# Reshaping a minibinder for a RelE/StbE family toxin from Helicobacter pylori

The target is an addiction module toxin of the RelE/StbE family from Helicobacter pylori, and the sequence used here may be one domain of it. RelE-family toxins are typically ribonucleases held in check by a partner antitoxin.

Target sequence: MLLNGFDDSVLKEVILTLRKKEPLPPPFKDHALKGIWKPYRECHIKPDILLVYLVKDDELILVRLGSHSELF

Starting binder sequence: QSADRIKVIVEIGGGPPPHRKSLELSESKKVVKHAMKTALKAFKKKAKKSGKKEEIEREMRGVMILFKIILEILEEEEEEEQQQQQ

Co-folded model of the target and the binder:
């Protein structure tokens, strides 16, 4: 096991939802990033764990996963 | 059936654009496993040469979780295909 203790079931549901090009439910607080991060988006897998991603041209681009302080 | 496909682009090297190297992950488990091994080697090599070992290990941890999830999705899809062939 590469990363024990992390609950990946929520992350899997988010990835599958994004792959279907469906909107994320409101609790994930999905929104566009600004500045040098345009046009990427972020959502909250947990309150303190963010996924940075982009969906374009039928591709799901996964950029980063981690806490806010680890990513920014 | 033509299911939506995940094309995973994982940044190796850290940081926001434009400083990125992409490792495309296809829908094949073999390609994803190879990409995981390649990424792990690159992170370990970078960590040995950098005074930022903890930052690199945190980035590596996040990337490896992403690879793990993609593998799980692909494994489930393969199992479904095999069952339909029976």
């Amino acid at each position: 096991m590469l990363l024990n203790g992390f609950d990946d079931s929520v992350l899997k549901e988010v990835i599958l939802t994004l792959r279907k090009k469906e909107p994320l439910p409101p609790p994930f607080k999905d929104h566009a990033l600004k500045g040098i991060w345009k046009p990427y988006r972020e959502c909250h897998i947990k309150p303190d764990i963010l996924l940075v991603y982009l969906v374009k041209d039928d591709e799901l681009i996964l950029v980063r996963l981690g806490s806010h302080s680890e990513l920014f | 059936q033509s299911a939506d496909r995940i094309k995973v682009i994982v940044e190796i090297g850290g940081g926001p654009p434009p400083h990125r190297k992409s490792l495309e992950l296809s829908e094949s488990k073999k390609v994803v496993k190879h990409a995981m091994k390649t990424a792990l080697k690159a992170f370990k090599k970078k960590a040995k040469k950098s005074g930022k070992k903890e930052e690199i290990e945190r980035e590596m941890r996040g990337v490896m979780i992403l690879f793990k999830i993609i593998l799980e999705i692909l494994e489930e899809e393969e199992e479904e295909e095999q069952q339909q062939q029976q």

The binder is an 86-residue minibinder that meets the target with two main elements. Its first strand and the loop before it run beside the target strand around Glu59 to Leu62, with the loop reaching Arg19. Its second helix lies over the target's first helix, where the binder's Ile65, Ile69 and Ile73 cover a greasy stripe that includes target Leu3, Leu11, Ile15 and Leu16. Around that stripe, binder acids face target Lys12 and Arg19, and binder Lys68 faces target Asp8. Between the two elements, binder Pro16 rests on target Ile36 and Trp37.

Structures and outcomes alike are computed, not measured; the binding effects are model predictions, and experiments could disagree. Each step below alters the current lead, meaning the best design so far.

## 1. Met64Ile

It is the Met64Ile variant whose binding is assessed here, and that binding is predicted to be on par with that of the current lead, which stays in place. Met64 sits on the binder's second helix and has no steady contact with the target; Ile64 has none either. Nearby, binder Val8 gains contact with target Leu60, while Arg20 lets go of target Tyr40 and Ile65 of target Phe6. One greasy side chain replaces another at a spot that does little at the interface, which probably explains the small effect.

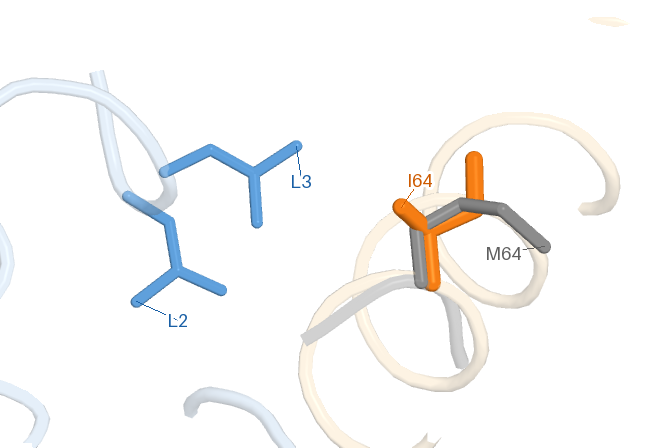
Close-up of Met64Ile near target Leu2 and Leu3, with the old side chain in gray, the new one in orange and the target's residues in blue. The close-ups each come from a single predicted structure, whose polar contacts are dashed; only those that persist from model to model count as bonds in the text.

## 2. Arg61Glu

Engagement of the target by the Arg61Glu variant is predicted to persist unchanged, so the current lead stays. Arg61, also on the second helix, only grazes target Leu3. Glu61 is just as loosely placed, brushing target Met1, Leu2 and Leu3. The change reverses the charge, but these target side chains are uncharged, so there is probably little for either charge to pair with.

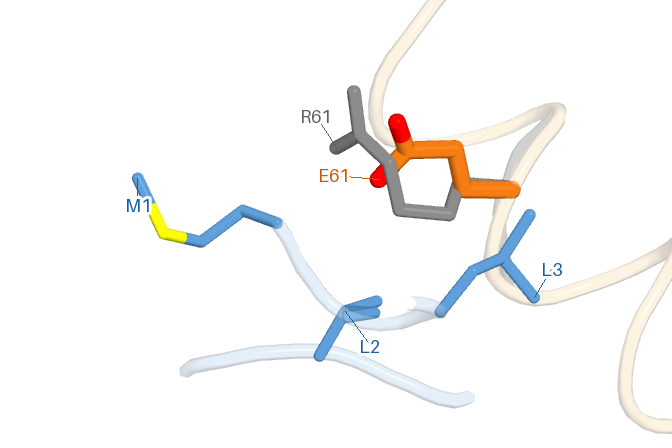
Close-up of Arg61Glu, with target Met1, Leu2 and Leu3 drawn.

## 3. Lys7Thr + Ile69Leu

Binding-wise, the Lys7Thr + Ile69Leu variant is predicted to be impaired, and the current lead stays. Lys7, on the binder's first strand, has only slight contact with target Glu59 and Leu60. Thr7 gains a hydrogen bond to Glu59 and backbone pairing with Leu60 and Leu62. On the second helix, Leu69 still covers target Leu11, Lys12 and Ile15 but leaves Asp8. The whole pose shifts, and elsewhere Ile6 loses target Arg19, Val8 loses Leu62, and Arg20 loses its hydrogen bond to Tyr40. Those losses may outweigh what Thr7 gains, though the pair cannot be separated here.

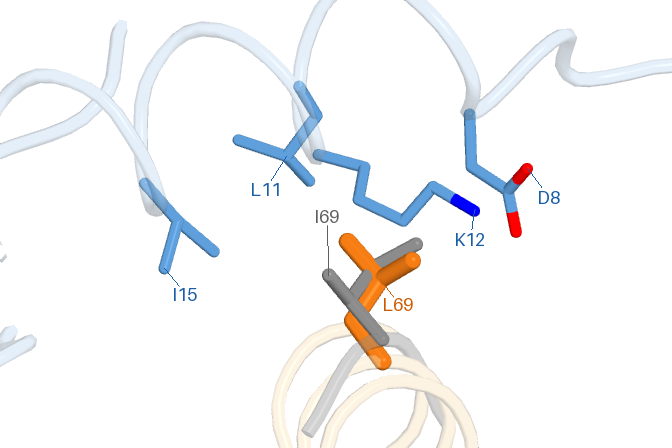
Close-up of Ile69Leu, with target Asp8, Leu11, Lys12 and Ile15 drawn.

## 4. Ile6Trp + Val8Met + Pro16Met

Bearing the Ile6Trp + Val8Met + Pro16Met substitutions, the binder is predicted to bind the target with unchanged strength; none is carried forward. In the loop before the first strand, Ile6 touches target Arg19 and Leu60, whereas Trp6 keeps only Arg19. Met8 has a weaker hold near Leu62 than Val8 does, and Met16 keeps Ile36 but gives up Trp37. Arg20 also loses Tyr40. Against this, binder Glu27 forms a salt bridge with target Arg19, which may offset some of the lost packing.

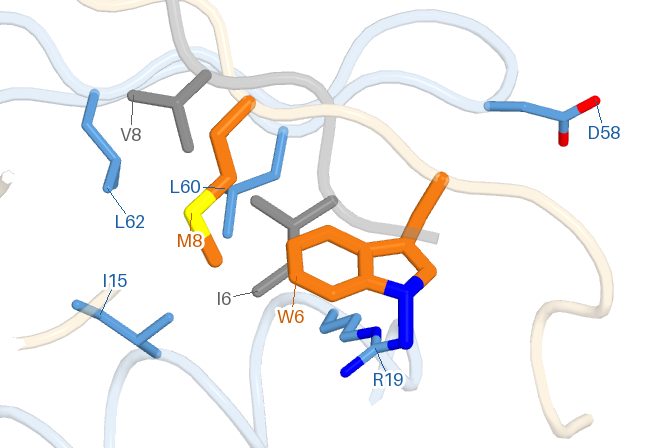
Close-up of Ile6Trp and Val8Met, with target Ile15, Arg19, Asp58, Leu60 and Leu62 drawn.

## 5. Lys7Arg + Ile69Ala

Lys7Arg + Ile69Ala is, by prediction, probably a better binder, and it becomes the current lead. Arg7 pairs its backbone with target Asp58 and Leu60 and forms a salt bridge with Glu59, where Lys7 had only slight contact. Ala69 is much smaller than Ile69 and keeps only Leu11, giving up Asp8, Lys12 and Ile15. Binder Glu72 now also rests on Lys12, while Arg20 loses Tyr40. The new pairing of opposite charges at Glu59 is a plausible source of the gain, but the two changes arrive together and neither can be credited alone.

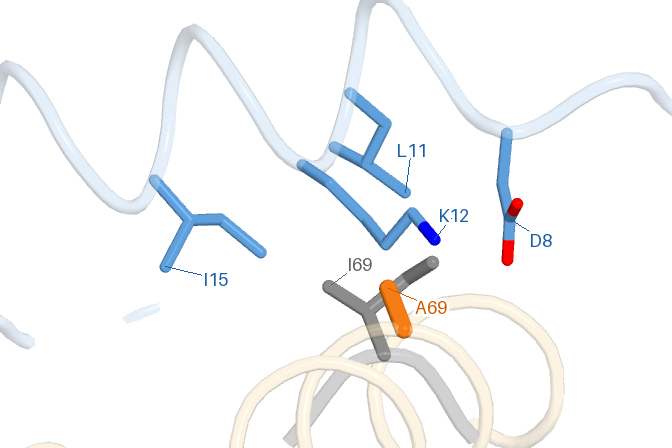
Close-up of Ile69Ala, with target Asp8, Leu11, Lys12 and Ile15 drawn.

## 6. Glu72Tyr

After Glu72Tyr, the binder likely binds more loosely, according to the prediction, and the current lead stays. Glu72, on the second helix, forms a salt bridge with target Lys12, although it also sits near the like-charged Asp8. Tyr72 still rests on Lys12 but carries no negative charge to pair with it. Binder Lys68 also loses its salt bridge with Asp8, while Glu27 gains one with Arg19. The lost charge pairing with Lys12 probably costs more than is gained by removing the repulsion from Asp8.

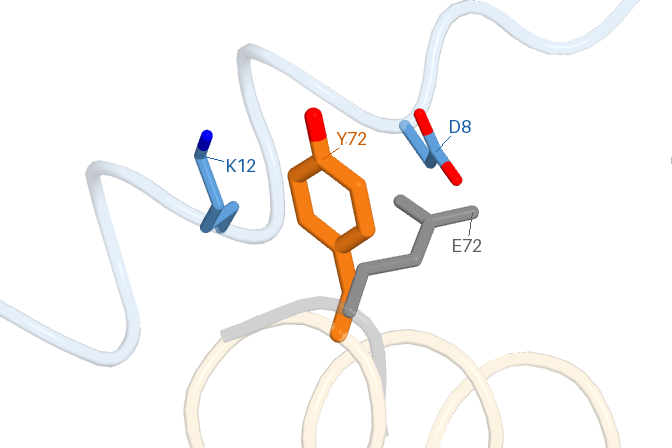
Close-up of Glu72Tyr, with target Asp8 and Lys12 drawn.

## 7. Ala3Gln

It is the Ala3Gln variant whose binding is assessed here, and that binding is predicted to be on par with that of the current lead, which remains. Ala3 lies in the loop near the start of the binder and only brushes target Arg19. Gln3, longer and polar, has no steady contact at all. So little is at stake at this position that the flat result is unsurprising.

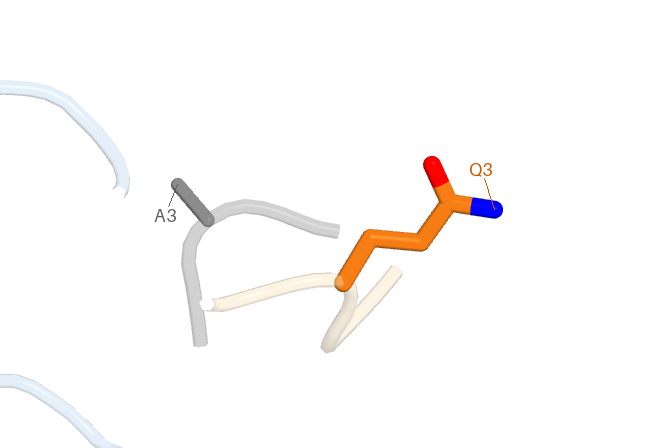
Close-up of Ala3Gln, with the old binder laid onto the new pose and no target residue close enough to be drawn.

## 8. Glu11Asp + Arg58Phe

Engagement of the target by the Glu11Asp + Arg58Phe variant is predicted to persist unchanged, and neither change is kept. Glu11, on the first strand, bonds to target Tyr40, rests on Ile61 and pairs its backbone with Leu62. Asp11 keeps the backbone pairing but loses Tyr40 and trades Ile61 for Val63. At the start of the second helix, Phe58 lies against target Glu70 just as Arg58 does, and binder Arg61 picks up Leu2. The shorter acid probably reaches less far, yet the preserved strand pairing may be enough to hold this edge.

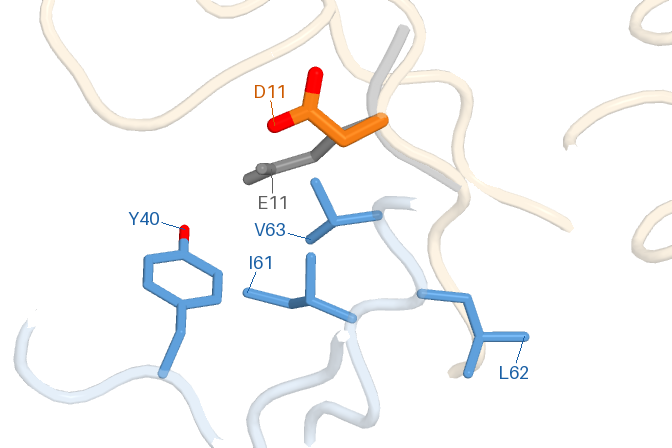
Close-up of Glu11Asp, with target Tyr40, Ile61, Leu62 and Val63 drawn.

## 9. Leu40Ile

Binding-wise, the Leu40Ile variant is predicted to be unchanged, and the current lead stays. Residue 40 is on the binder's first helix and has no steady target contact as either leucine or isoleucine. The one recorded loss is indirect: Val8 no longer rests on target Leu62. Swapping two greasy side chains of equal size away from the interface probably disturbs little.

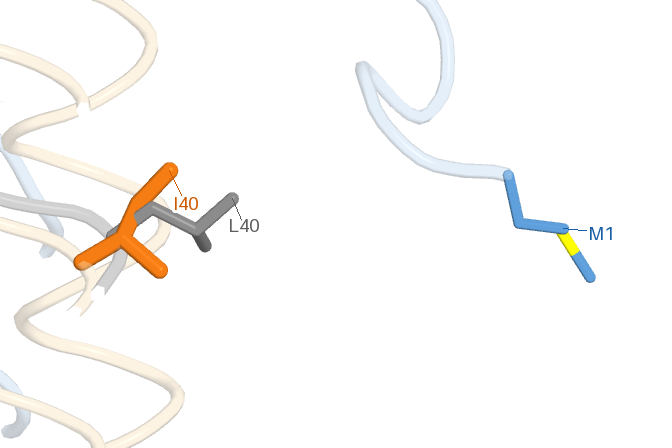
Close-up of Leu40Ile, with target Met1 drawn.

## 10. Gly15Phe

Bearing the Gly15Phe substitution, the binder is predicted to bind the target with unchanged strength, so the change is not carried forward. Gly15, in the loop after the first strand, only skims target Trp37 and Arg64. Phe15 settles against Ile36 and Trp37, a natural place for an aromatic ring. On the second helix, however, Lys68 loses its salt bridge with Asp8 and Glu72 its packing against Lys12. The new greasy contact and these losses may roughly cancel.

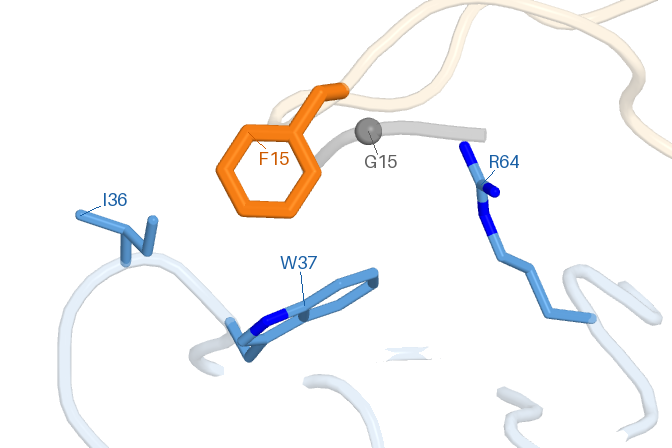
Close-up of Gly15Phe, with target Ile36, Trp37 and Arg64 drawn.

## 11. Val10Ile + Glu11Gln + Ile73Val

Val10Ile + Glu11Gln + Ile73Val is, by prediction, probably a worse binder, and the current lead stays. Val10 has only a light touch on target Leu62, and Ile10 has no steady contact. Gln11 loses everything Glu11 holds: the bond to Tyr40, the packing on Ile61 and the backbone pairing with Leu62. On the second helix, Val73 keeps Lys12 and Leu16 but drops Ile15. The loosened strand edge and the smaller side chain at 73 may both contribute, but this trio cannot tell them apart.

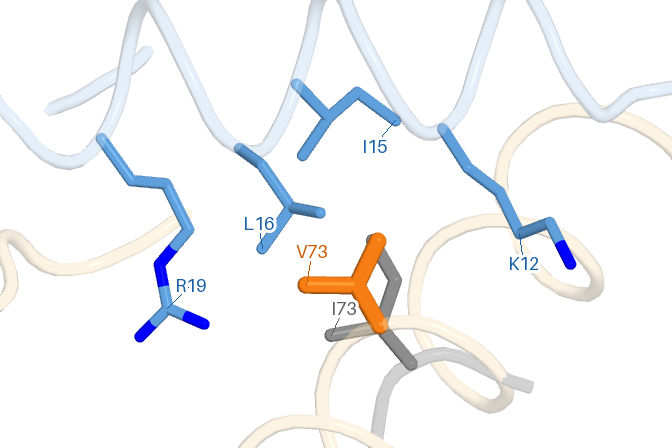
Close-up of Ile73Val, with target Lys12, Ile15, Leu16 and Arg19 drawn.

## 12. Ile6Leu

After Ile6Leu, the binder likely binds tighter, according to the prediction, and this design becomes the current lead. Ile6 already lies among target Arg19, Lys21, Asp58, Glu59 and Leu60. Leu6 keeps all of these, adds Val55 and gains backbone pairing with Arg19. Gly15 also gains a backbone hydrogen bond to Tyr40. The two side chains are equally greasy and equal in size, so the benefit probably comes from leucine's different shape fitting this pocket better.

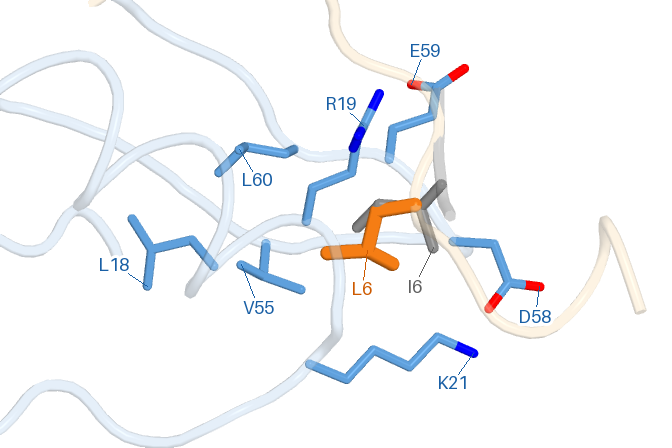
Close-up of Ile6Leu, with target Leu18, Arg19, Lys21, Val55, Asp58, Glu59 and Leu60 drawn.

## 13. Ile73Val

It is the Ile73Val variant whose binding is assessed here, and that binding is predicted to be weaker than that of the current lead, which stays. Val73 touches the same target residues as Ile73: Lys12, Ile15 and Leu16. Elsewhere Glu11 gains a bond to Tyr40 and Leu6 a backbone bond to Arg19, while Gly15 loses its bond to Tyr40 and Arg5 comes near the like-charged Lys20. The contacts do not clearly explain the drop, though valine's smaller greasy surface may fill the space less well. Tested alone here, this change may also have weighed on step 11.

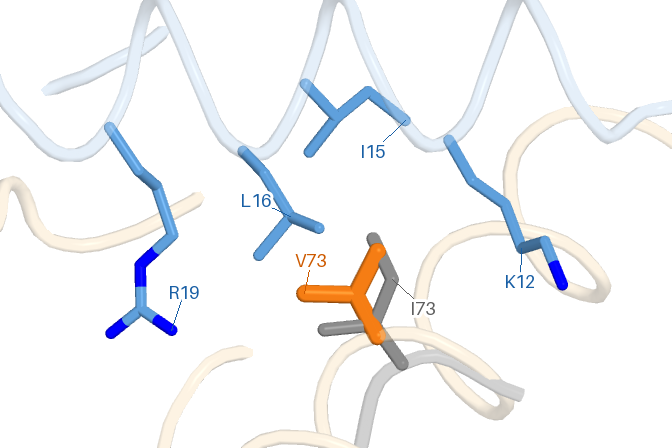
Close-up of Ile73Val in the current lead, with target Lys12, Ile15, Leu16 and Arg19 drawn.

## 14. Arg5Ile

Engagement of the target by the Arg5Ile variant is predicted to wane, and the current lead stays. Arg5, in the loop before the first strand, rests on target Arg19 despite their like charges. Ile5 looks busier: it pairs its backbone with Arg19 and covers Lys21, Asp58, Glu59 and Leu60. But its neighbor Leu6 loses its backbone pairing with Arg19 and its packing on Arg19 and Lys21. Ile5 probably gains at the expense of Leu6, so the extra contacts are not a net benefit.

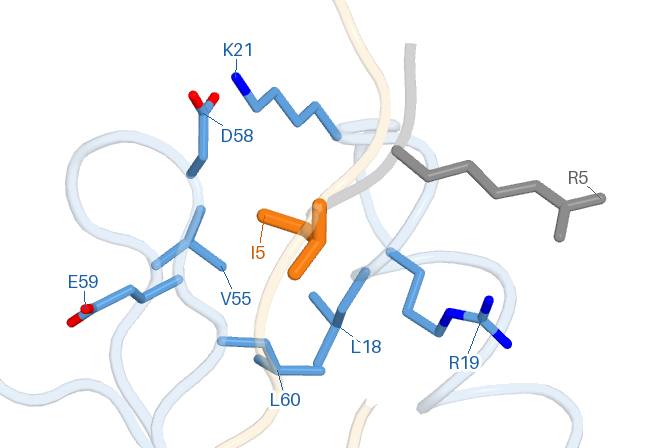
Close-up of Arg5Ile, with target Leu18, Arg19, Lys21, Val55, Asp58, Glu59 and Leu60 drawn.

## 15. Ile65Lys + Ala69Arg

Binding-wise, the Ile65Lys + Ala69Arg variant is predicted to be severely impaired, and the current lead stays. Ile65 sits on the second helix against target Leu3, Phe6 and Leu65; Lys65 abandons all three and only grazes Asp8. Arg69 keeps Leu11 and adds a salt bridge with Asp8. The pose shifts, Arg5 leaves Arg19, Leu6 loses its backbone pairing there, and binder Asp4 ends up near the like-charged Asp58. Placing a charge where a greasy side chain was buried is the likeliest culprit, though Arg69 may share the blame.

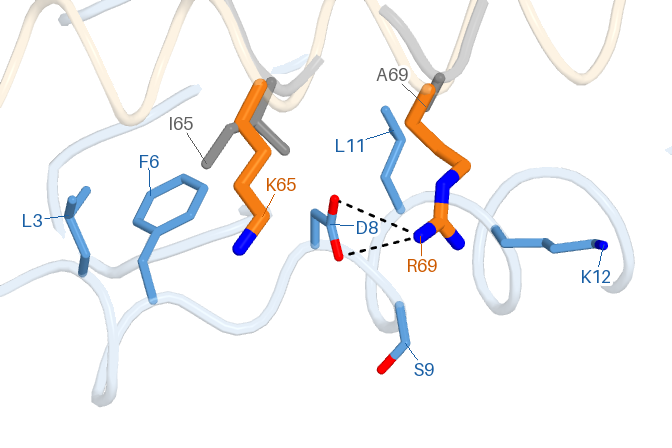
Close-up of Ile65Lys and Ala69Arg, with the old binder laid onto the new pose and target Leu3, Phe6, Asp8, Ser9, Leu11 and Lys12 drawn.

## 16. Ile9Val

Bearing the Ile9Val substitution, the binder is predicted to bind the target with unchanged strength, and the current lead keeps Ile9. Residue 9 is in the middle of the first strand. Val9 retains the packing on target Glu59 and Ile61 and the backbone pairing with Leu60 and Leu62. Asp4, Val8 and Glu11 each gain a contact, with no visible benefit. Both side chains are greasy and branched, and the backbone pairing probably matters more here than the small difference in size.

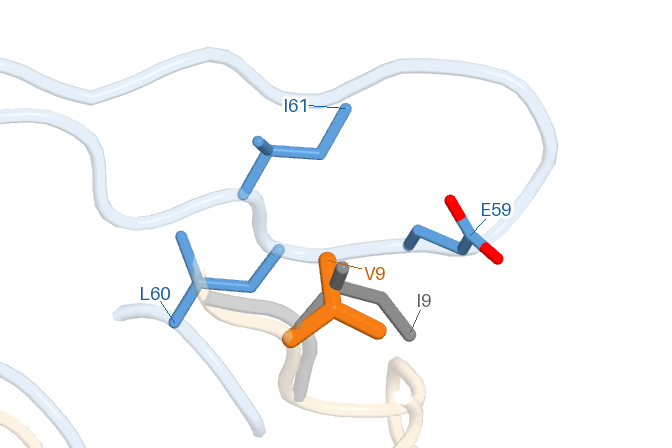
Close-up of Ile9Val, with target Glu59, Leu60 and Ile61 drawn.

## 17. Ile9Val + Glu59His + Leu66Met

Ile9Val + Glu59His + Leu66Met is, by prediction, probably a better binder, and it becomes the current lead. Val9 again keeps the contacts of Ile9. On the second helix, Glu59 only skims target Arg64, while His59 rests against it. Met66 gives up Leu11 but keeps Leu62 and Leu65 and adds Arg64. Glu11 loses Ile61, and Gly15 its bond to Tyr40. Since Ile9Val alone is neutral in step 16, the gain probably depends on His59, Met66 or both, perhaps through their shared contact with Arg64.

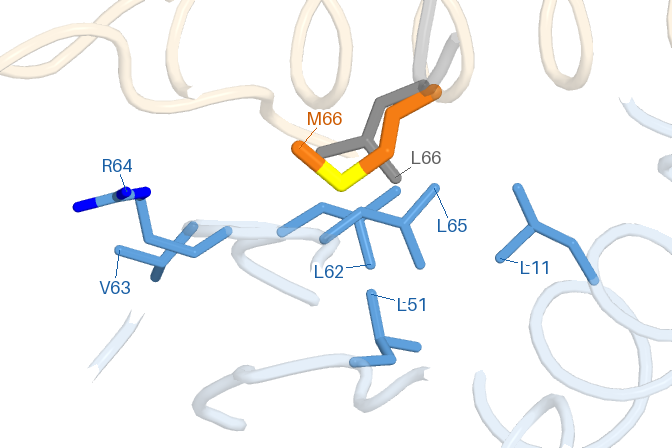
Close-up of Leu66Met, with target Leu11, Leu51, Leu62, Val63, Arg64 and Leu65 drawn.

## 18. Leu6Tyr + Pro17Lys + Gly62Phe

After Leu6Tyr + Pro17Lys + Gly62Phe, the binder likely binds much more loosely, according to the prediction, and the current lead stays. Tyr6 touches every target residue that Leu6 does and keeps the backbone pairing with Arg19. Lys17 loses Pro17's faint contact with Tyr40. On the second helix, Gly62 only skims Leu65, whereas Phe62 spreads over Leu62, Val63, Arg64 and Leu65. His59 and Met66 both lose Arg64. The bulky ring may crowd them out, but the three changes are not separated, and the contacts alone do not account for so large a drop.

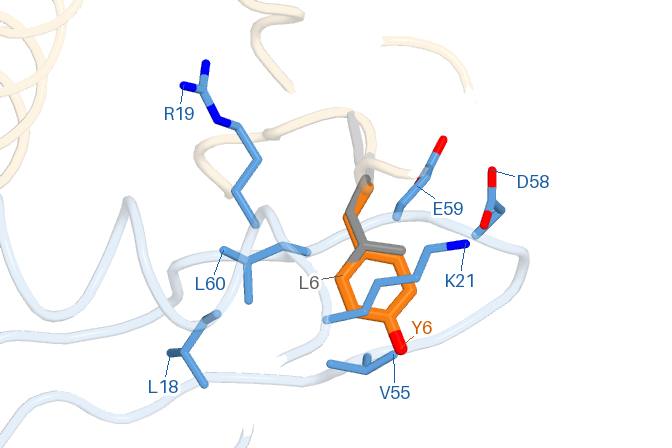
Close-up of Leu6Tyr, with target Leu18, Arg19, Lys21, Val55, Asp58, Glu59 and Leu60 drawn.

## The best design

The lead from step 17 is the overall best, predicted to bind far more strongly than the starting design. It carries Ile6Leu, Lys7Arg, Ile9Val, Glu59His, Leu66Met and Ile69Ala.

Final binder sequence: QSADRLRVVVEIGGGPPPHRKSLELSESKKVVKHAMKTALKAFKKKAKKSGKKEEIERHMRGVMIMFKAILEILEEEEEEEQQQQQ

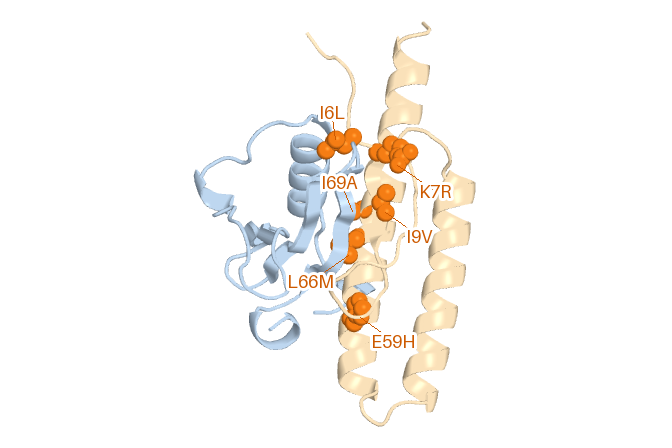
The whole final complex, with the target in pale blue, the binder in pale orange and the side chains that differ from the start as orange spheres.

## What this target wants from a binder

The predictions favor a binder that holds two surfaces at once. Along the target strand, position 6 favors leucine, set among Arg19, Val55 and Leu60. Position 7 appears to suit arginine, which can pair with Glu59, though that change came with Ile69Ala. Position 9 accepts isoleucine or valine as long as the backbone pairing holds. An acid at position 11 looks safer than glutamine, though neither replacement was tried alone. Arginine at position 5 is preferred to isoleucine, which disturbs Leu6.

On the second helix, the predictions favor greasy side chains facing the target's greasy stripe: isoleucine at 73 rather than valine and, most likely, isoleucine at 65 rather than lysine. Glutamate at 72 suits Lys12 better than tyrosine does. Histidine at 59 and methionine at 66 look useful near Arg64, with the credit between them unsettled. Alanine is tolerated at 69 despite its few contacts. Positions 61 and 64 are forgiving.

What to avoid, on these predictions, is a charge buried in the greasy stripe, the loss of an acid facing Lys12 and, more tentatively, a bulky ring at position 62. Extra contacts are not a reliable guide: Thr7, Ile5 and Phe62 all gain them in variants predicted to bind less well.